The starting design is a 63-residue minibinder that lies against a Mov34/MPN/PAD-1 family protein from Pirellulaceae, holding it with an extended N-terminal stretch and a helix.

Target: MPSVPTTDTFSLGDLQSPRSVGTVYLSSAAIVLPQNVLDEIIAFSEQDLRRERGGFLLGGVYGTKPMLVVIKHFHPAAEAKSRAASLVFTHDTWAELHREAELKYPGLSIVGWHHTHPDFGIFLSSYDKFIHHNFFPQPWHVAMVVDPRRKELGFFHWRDRQIEPCGFVTGRLA

Starting design: MIVSDGYRVYGYDEEDMDPEGILQNKVAELLIYIYYPDELEEELKENYSEEEQKEIKEAMKEL

Computed backbone of the complex, before any changes:
């Protein structure tokens, strides 16, 4: 049996009242997102309704088939790294953000990223797909898009070697 | 579907899911108990008919 990464801030079994939202594809990364983390990401996304903002999704990966991607924390990008119309990723800014996450949240992995689309909807642009291909290429890597003006959100994961939309499982920590 | 503070999940329509997708989602909800067999069995008994339990267990074996 594969080893379970259980050294983090809560155990998978601590989630209560699990509820699926959208289609959860068990042959690919299946996202688990506690309600409190979702609420924090939404609050961050609403801080600026005019510019794209973003950050990293932190957590762990459980199992291999199915592969559960548990999002335990959101690490917002510093304001200096955000720009109007698109989030800017370079290898230098990626390396700096990765070091910050490792120092601040030892024991958590970067499992994906998040950014906002103020009033232009839920999708991954060509630039977003370029970012995802280059910086989040692993099967467990996911992307989250929030539109704080339309009050919509969605996830994307790797399925059949393509970036495809997917649902998630939410729940509450007691 | 509204998930927080009036937010909807884009592209999700409750009427769009076929029976296989519904079963897949139910299995996904139960996989949080993958290492907690007593809790898994209790959840199955409390929320699903015997016929549904058989179907779910069959789907979980194929993982």
């Amino acid at each position: 049996m594969p080893s379970v990464p259980t050294t983090d801030t809560f155990s998978l079994g601590d989630l209560q009242s699990p509820r699926s939202v959208g289609t959860v594809y068990l042959s690919s990364a299946a996202i688990v997102l506690p309600q409190n983390v979702l609420d924090e990401i939404i609050a961050f996304s609403e801080q600026d309704l005019r510019r794209e903002r973003g950050g990293f999704l932190l957590g762990g990966v459980y199992g291999t088939k199915p592969m559960l991607v548990v999002i335990k924390h959101f690490h917002p990008a510093a304001e200096a790294k955000s720009r109007a119309a698109s989030l800017v990723f370079t290898h230098d800014t990626w390396a700096e953000l990765h070091r910050e996450a490792e120092l601040k949240y030892p024991g958590l992995s970067i499992v994906g990223w998040h950014h906002t689309h103020p009033d232009f909807g839920i999708f991954l642009s060509s630039y977003d797909k370029f970012i995802h291909h280059n910086f989040f290429p692993q099967p467990w890597h996911v992307a989250m898009v929030v539109d704080p003006r339309r009050k919509e959100l969605g996830f994307f994961h790797w399925r059949d070697r393509q970036i495809e939309p997917c649902g998630f499982v939410t729940g509450r920590l007691a | 579907m509204i998930v927080s503070d009036g937010y909807r999940v884009y592209g999700y329509d409750e009427e769009d899911m076929d029976p296989e997708g519904i079963l897949q989602n139910k299995v996904a909800e139960l996989l949080i108990y993958i290492y907690y067999p007593d809790e898994l069995e209790e959840e199955l008994k409390e929320n699903y008919s015997e016929e549904e339990q058989k179907e779910i267990k069959e789907a979980m074996k194929e993982l």

The extended stretch runs past target V21, L38 and I42, then pairs backbone to backbone with target K151 and L153. The binder's first helix rests along target P18 to L26 and reaches L12, L15, P66 and L68. All structures and outcomes here come from a prediction model, and real binding may differ. Each trial mutates the parent, meaning the best binder so far.

## Trial 1: M1W, Q24F, Y35E

Binder M1 lies on target R19 and V21, binder Y35 has no steady contact, and binder Q24 hydrogen-bonds to the backbone of target V24 and L26. With M1W, Q24F and Y35E, is the complex more or less stable?

Much less stable, the model predicts, and it cannot place the binder with confidence. Phenylalanine cannot make glutamine's hydrogen bonds, but three simultaneous mutations leave the cause open.

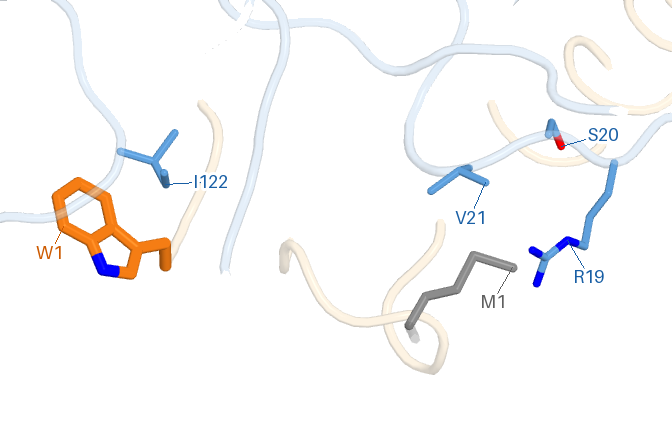
M1W, laid onto the parent's pose near target R19, S20, V21 and I122, with the old side chain gray, the new one orange and target residues blue. Dashes in these pictures mark polar contacts in a single prediction; the text goes by what most predictions agree on, which may be fewer bonds.

## Trial 2: G21E

Binder G21, in the first helix, makes no steady contact with the target. Is G21E bad news for binding?

No, predicted binding rises. The glutamate rests against target T23, and binder N25 gains a backbone hydrogen bond to target S20, though binder Q24 lets go of target V24. Replacing a flexible glycine may also steady the helix. G21E joins the parent.

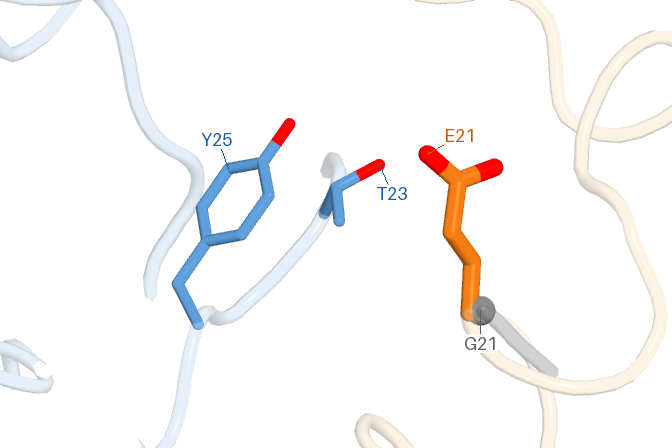
G21E with target T23 and Y25.

## Trial 3: Y10F

Binder Y10 leans on target I122 and pairs its backbone with target L153. Is the Y10F variant a stronger or weaker binder than the parent?

Neither: the two are predicted to be about level. Phenylalanine keeps both interactions, so the hydroxyl appears dispensable. The parent stays.

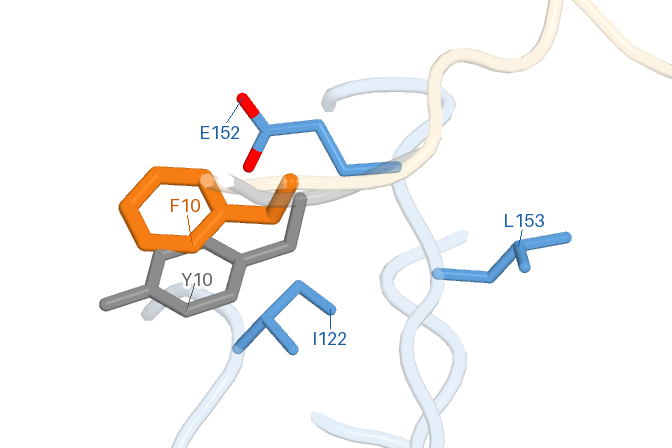
Y10F with target I122, E152 and L153.

## Trial 4: E29F

Binder E29 sits against target P18, R19 and S20 and hydrogen-bonds to S20. Does binding go up, go down or stay flat after E29F?

Sharply down in the prediction, with no reliable binding mode left. A rigid aromatic ring may be too bulky where the helix passes this stretch of the target.

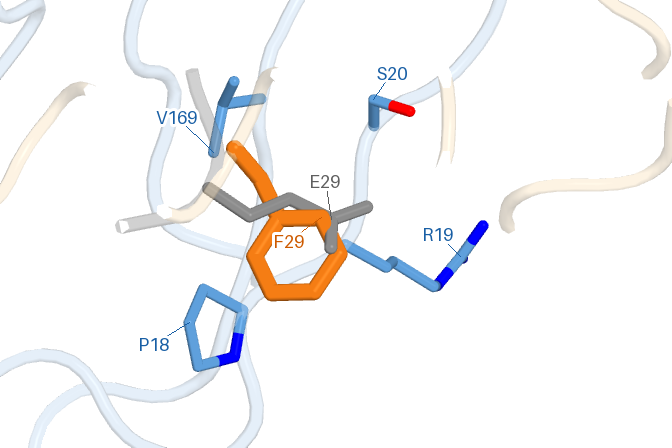
E29F with target P18, R19, S20 and V169.

## Trial 5: I34R

Binder I34, in the loop after the first helix, has no lasting contact with the target. Should we expect I34R to improve, impair or maintain binding?

It is predicted to improve binding greatly. Arginine hydrogen-bonds to the backbone of target T64 and K65, while binder Q24 regains target V24 and binder Y36 reaches target L12. A long side chain rich in hydrogen-bond donors suits exposed loop carbonyls, and probably anchors this end of the helix. I34R is carried forward.

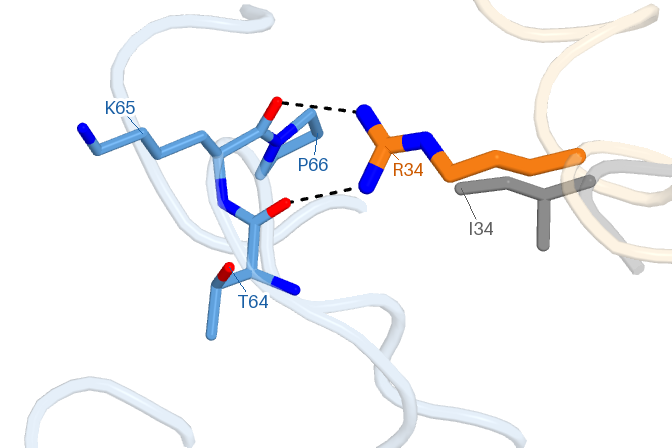
I34R with target T64, K65 and P66.

## Trial 6: I2E

Binder I2 only grazes target R19. Would I2E make the complex more or less stable?

The computed stability is about the same. Glutamate also just brushes R19 and forms no salt bridge, so a nearby opposite charge seems to offer little here. We keep the parent.

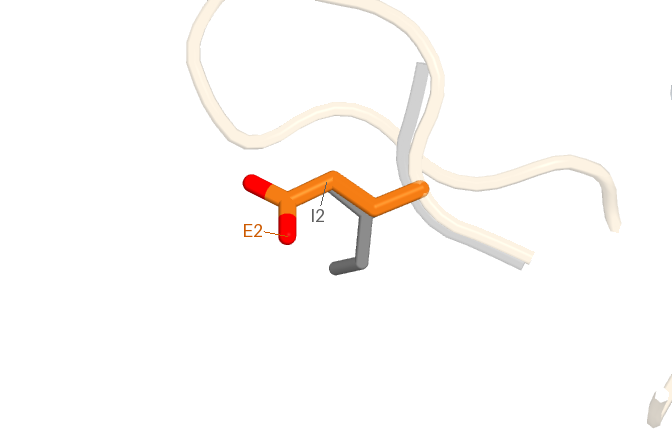
I2E, with no target residue close enough to be drawn.

## Trial 7: N25G

Binder N25 lies on target S20, bonds to it through its own backbone, and hydrogen-bonds to the backbone of target G22 and V24. Does N25G spell trouble for binding?

Yes, predicted binding suffers badly. Glycine keeps only a faint contact with S20, and neighbouring binder Q24 loses target V24 as well. The asparagine amide probably fastens the helix to this target loop, and glycine may also loosen the helix itself.

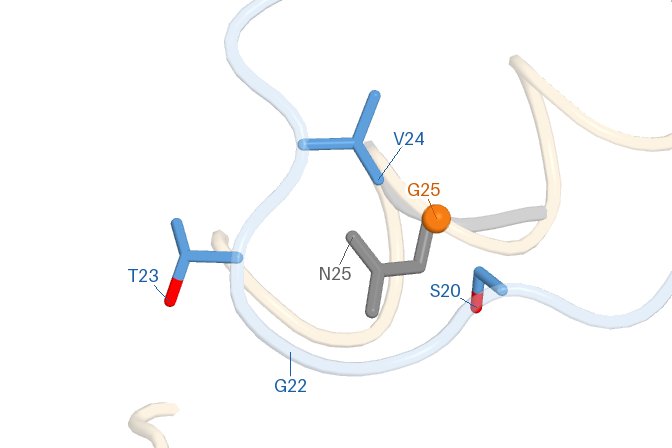
N25G with target S20, G22, T23 and V24.

## Trial 8: Y10F, Y36A, E39K

Binder Y10 rests on target I122, binder Y36 covers target L12 and G13, and binder E39 skims G13. Do Y10F, Y36A and E39K together make a stronger or weaker binder?

Neither, according to the model. Binder F10 keeps its backbone pairing and adds target E152, A36 loses steady contact, and K39 stays marginal. The ring at binder position 36 looks nonessential, although the mutations could offset one another. The parent is unchanged.

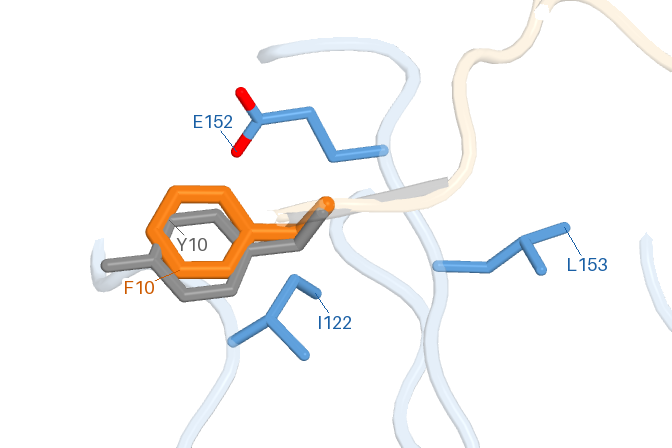
Y10F with target I122, E152 and L153.

## Trial 9: Q24F

Binder Q24 now lies along target V24, Y25 and L26 and hydrogen-bonds to the V24 backbone. Is binding up, down or flat after Q24F alone?

Far down, by prediction, and the model finds no pose it trusts. Despite the hydrophobic neighbours, this site seems to need a slim side chain that can bond to backbone. Q24F could by itself account for the result of trial 1.

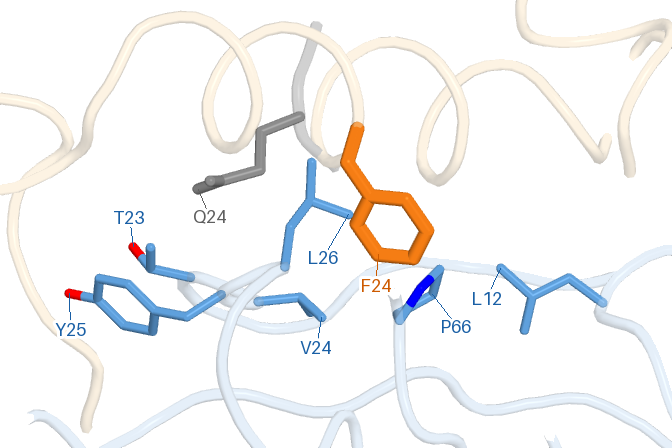
Q24F with target L12, T23, V24, Y25, L26 and P66.

## Trial 10: M1L, Q24E, L63Q

Binder M1 touches target V21 and G22, binder Q24 bonds to the target V24 backbone, and binder L63 rests on target L26. Are M1L, Q24E and L63Q likely to improve, impair or maintain binding?

They are expected to impair it severely. Binder L1 keeps only V21, E24 keeps only L26, and Q63 makes glancing contacts. Glutamate has glutamine's shape but cannot donate a hydrogen bond to a carbonyl, which is a plausible cause, though the other mutations may share the cost.

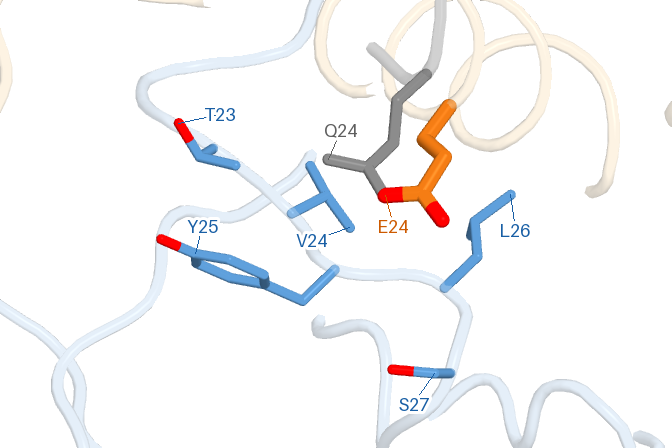
Q24E with target T23, V24, Y25, L26 and S27.

## Trial 11: V3T

Binder V3 sits between target V21 and L38. With V3T, does the complex become more or less stable?

It is modelled as about equally stable. Threonine keeps L38 and loses V21, and its similar branched shape may be enough. The valine stays.

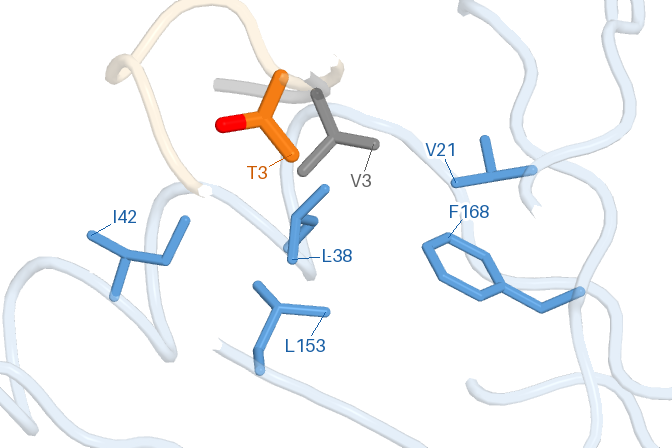
V3T with target V21, L38, I42, L153 and F168.

## Trial 12: G6K, R34L, L63K

Binder G6 is just in reach of target K151, binder R34 bonds to the backbone of target T64 and K65, and binder L63 contacts target L26. Are G6K, R34L and L63K bad news for binding?

Yes, predicted binding falls steeply, and the binder's placement becomes uncertain. Leucine cannot make arginine's hydrogen bonds. Yet earlier designs docked with isoleucine there, so the lysines, one near target K151 and one facing hydrophobic L26, may contribute too.

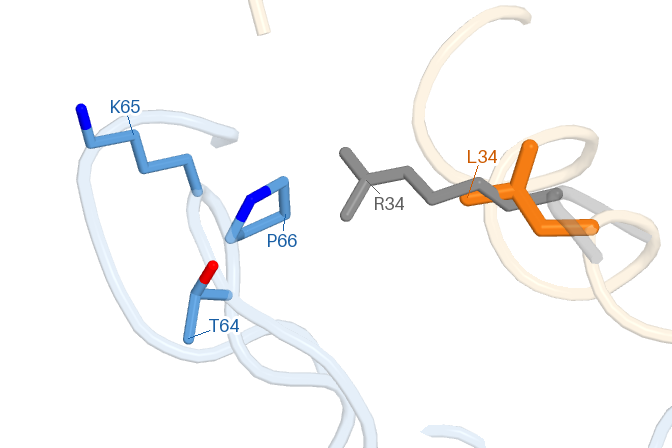
R34L, laid onto the parent's pose near target T64, K65 and P66.

## Trial 13: A28G

Binder A28, in the first helix, presses its methyl group against target V24. Does A28G bind more strongly or more weakly than the parent?

Far more weakly, in the prediction, with no dependable pose. Removing the methyl probably both leaves a gap at the interface and makes the helix more flexible.

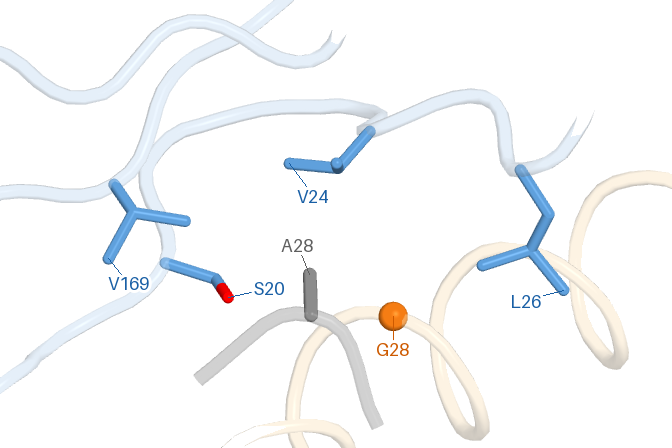
A28G with target S20, V24, L26 and V169.

## Trial 14: E21Q, L31N, E43D

Binder E21 brushes target T23, binder L31 nestles against target L26 and P66, and binder E43 touches target P18. After E21Q, L31N and E43D, is binding up, down or flat?

Computed binding is far down. Binder N31 loses L26, and D43 hardly reaches P18. Binder Q21 bonds to the target V24 backbone while binder Q24 loses that bond. A polar residue on the hydrophobic patch is a reasonable suspect, but this trial cannot single it out.

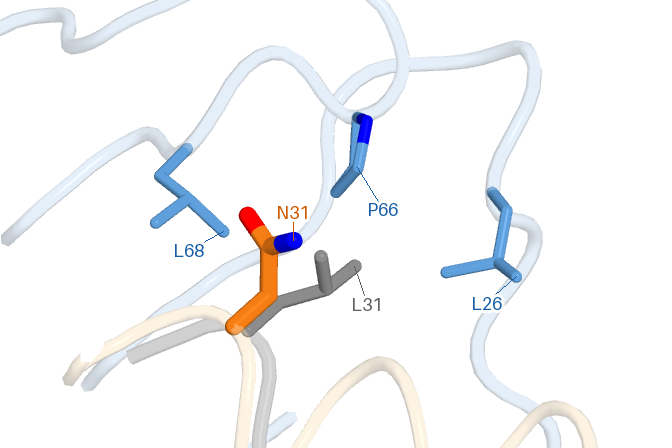
L31N with target L26, P66 and L68.

## Trial 15: S4T, Q24F, E39Q

Binder S4 touches target L38 and hydrogen-bonds to target D39, binder Q24 holds the target V24 backbone, and binder E39 grazes target G13. Will S4T, Q24F and E39Q improve, impair or maintain binding?

The model expects a large impairment and cannot settle on a pose. Q24F did this alone, so we learn little about its two companions.

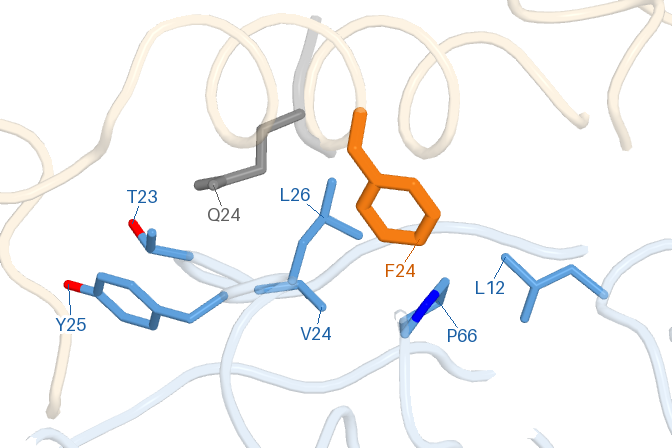
Q24F with target L12, T23, V24, Y25, L26 and P66.

## Trial 16: Y10F, E29A, I32V

Binder Y10 lies on target I122. Binder E29 touches target P18, R19 and S20, bonding to the S20 backbone, and binder I32 fits among target L12, L15, P18, V32 and V169. Would Y10F, E29A and I32V make the complex more or less stable?

More stable, the model predicts. Binder F10 adds target E152, A29 keeps P18 and R19, and the new valine keeps all but V169. Y10F alone was neutral in an earlier parent, so the smaller helix residues may be letting the helix seat better, though we cannot separate their effects. The glutamate's hydrogen bond appears expendable, which points to bulk as the problem with E29F. All three mutations enter the parent.

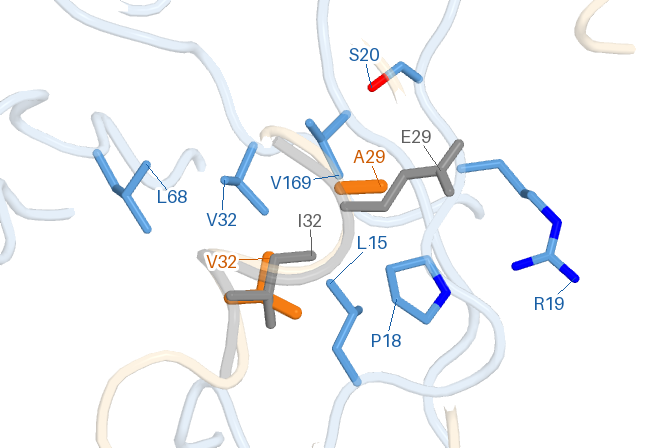
I32V and E29A with target L15, P18, R19, S20, V32, L68 and V169.

## Trial 17: L63W

Binder L63, the C-terminal residue, rests on target L26. Is L63W bad news for binding?

Yes, predicted binding drops. Tryptophan spreads over target L26, S27, K65 and P66, but binder R34 loses its bond to target T64 and binder L31 loses target L68. The large ring may disturb interactions worth more than those it adds. Leucine stays.

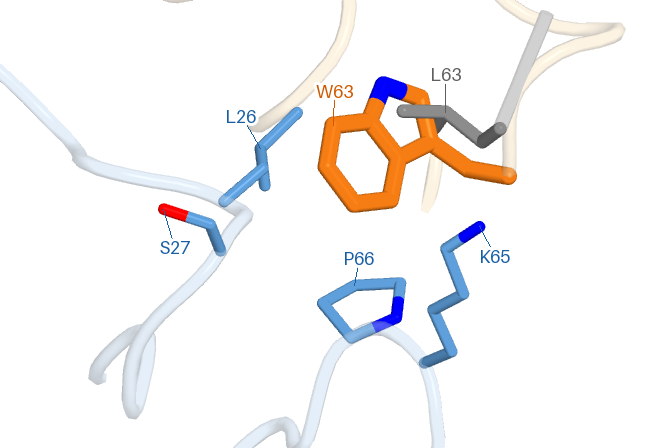
L63W with target L26, S27, K65 and P66.

## Trial 18: E46K

Binder E46, in the second helix, has no steady partner on the target. Is the E46K variant stronger or weaker than the parent?

It is predicted to be about on par. Lysine only brushes target S17, probably too peripheral a contact for the charge reversal to matter. The parent stands.

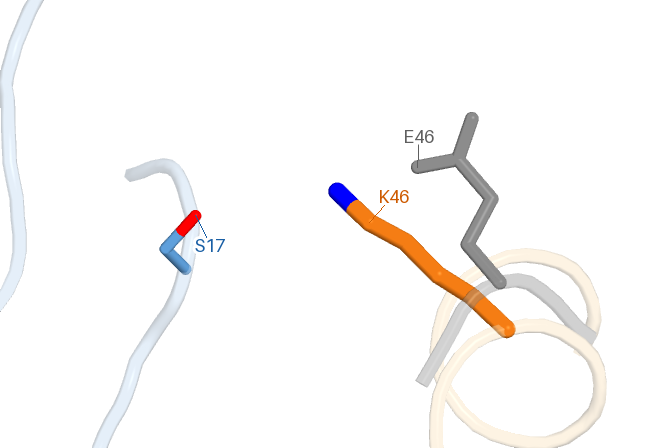
E46K with target S17.

## Trial 19: Y12D, N25S, N47H

Binder Y12 covers target G22, T23 and C166, binder N25 bonds to target S20, G22 and V24, and binder N47 makes no steady contact. Do Y12D, N25S and N47H send binding up, down or neither?

Down, in the model. Binder D12 only skims G22 and T23, S25 keeps just its backbone bond to S20, and H47 finds no partner. Losing the ring, the amide or both could explain the drop, so we keep the parent.

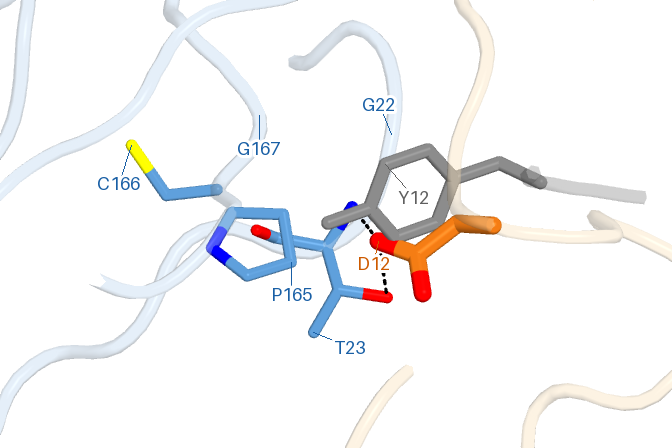
Y12D with target G22, T23, P165, C166 and G167.

## What the target asks of a binder

The best design is the one from trial 16. It carries Y10F, G21E, E29A, I32V and I34R, has a confidently modelled interface, and is predicted to bind far better than the start.

Final design: MIVSDGYRVFGYDEEDMDPEEILQNKVAALLVYRYYPDELEEELKENYSEEEQKEIKEAMKEL

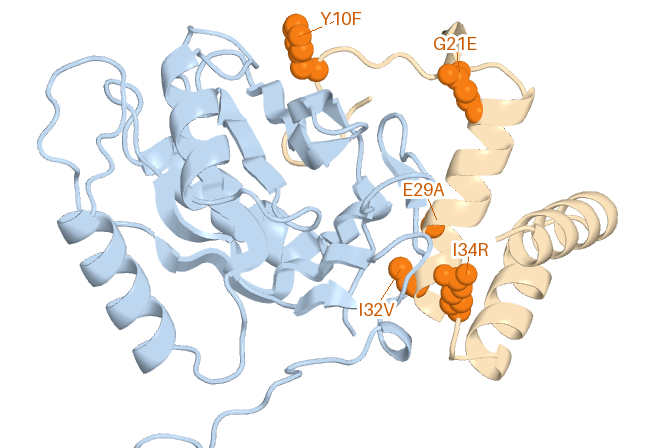
The whole final complex, with the target pale blue, the binder pale orange and side chains that differ from the start as orange spheres.

The predictions favor polar side chains that reach exposed target backbone: binder Q24 and N25 along target G22 to V24, and binder R34 at target T64 and K65. In the first helix they favor glutamate over glycine at 21, and a compact nonpolar face, with binder A28 on target V24. Binder A29 near target P18, L31 on target P66 and L68, and V32 near target L12 and L15 complete that face, although their support comes from combined mutations.

The extended stretch supplies the other grip. Binder R8 and F10 pair with the target backbone at K151 and L153, and either tyrosine or phenylalanine serves at position 10. Binder Y7 lies on target I42 and bonds to target E46, but is never varied here.

The model disfavors glycine at binder positions 25 and 28, and large aromatic rings at 24, 29 and 63. Swapping charges at the fringe, or simply touching more of the target, brings no predicted gain in these trials.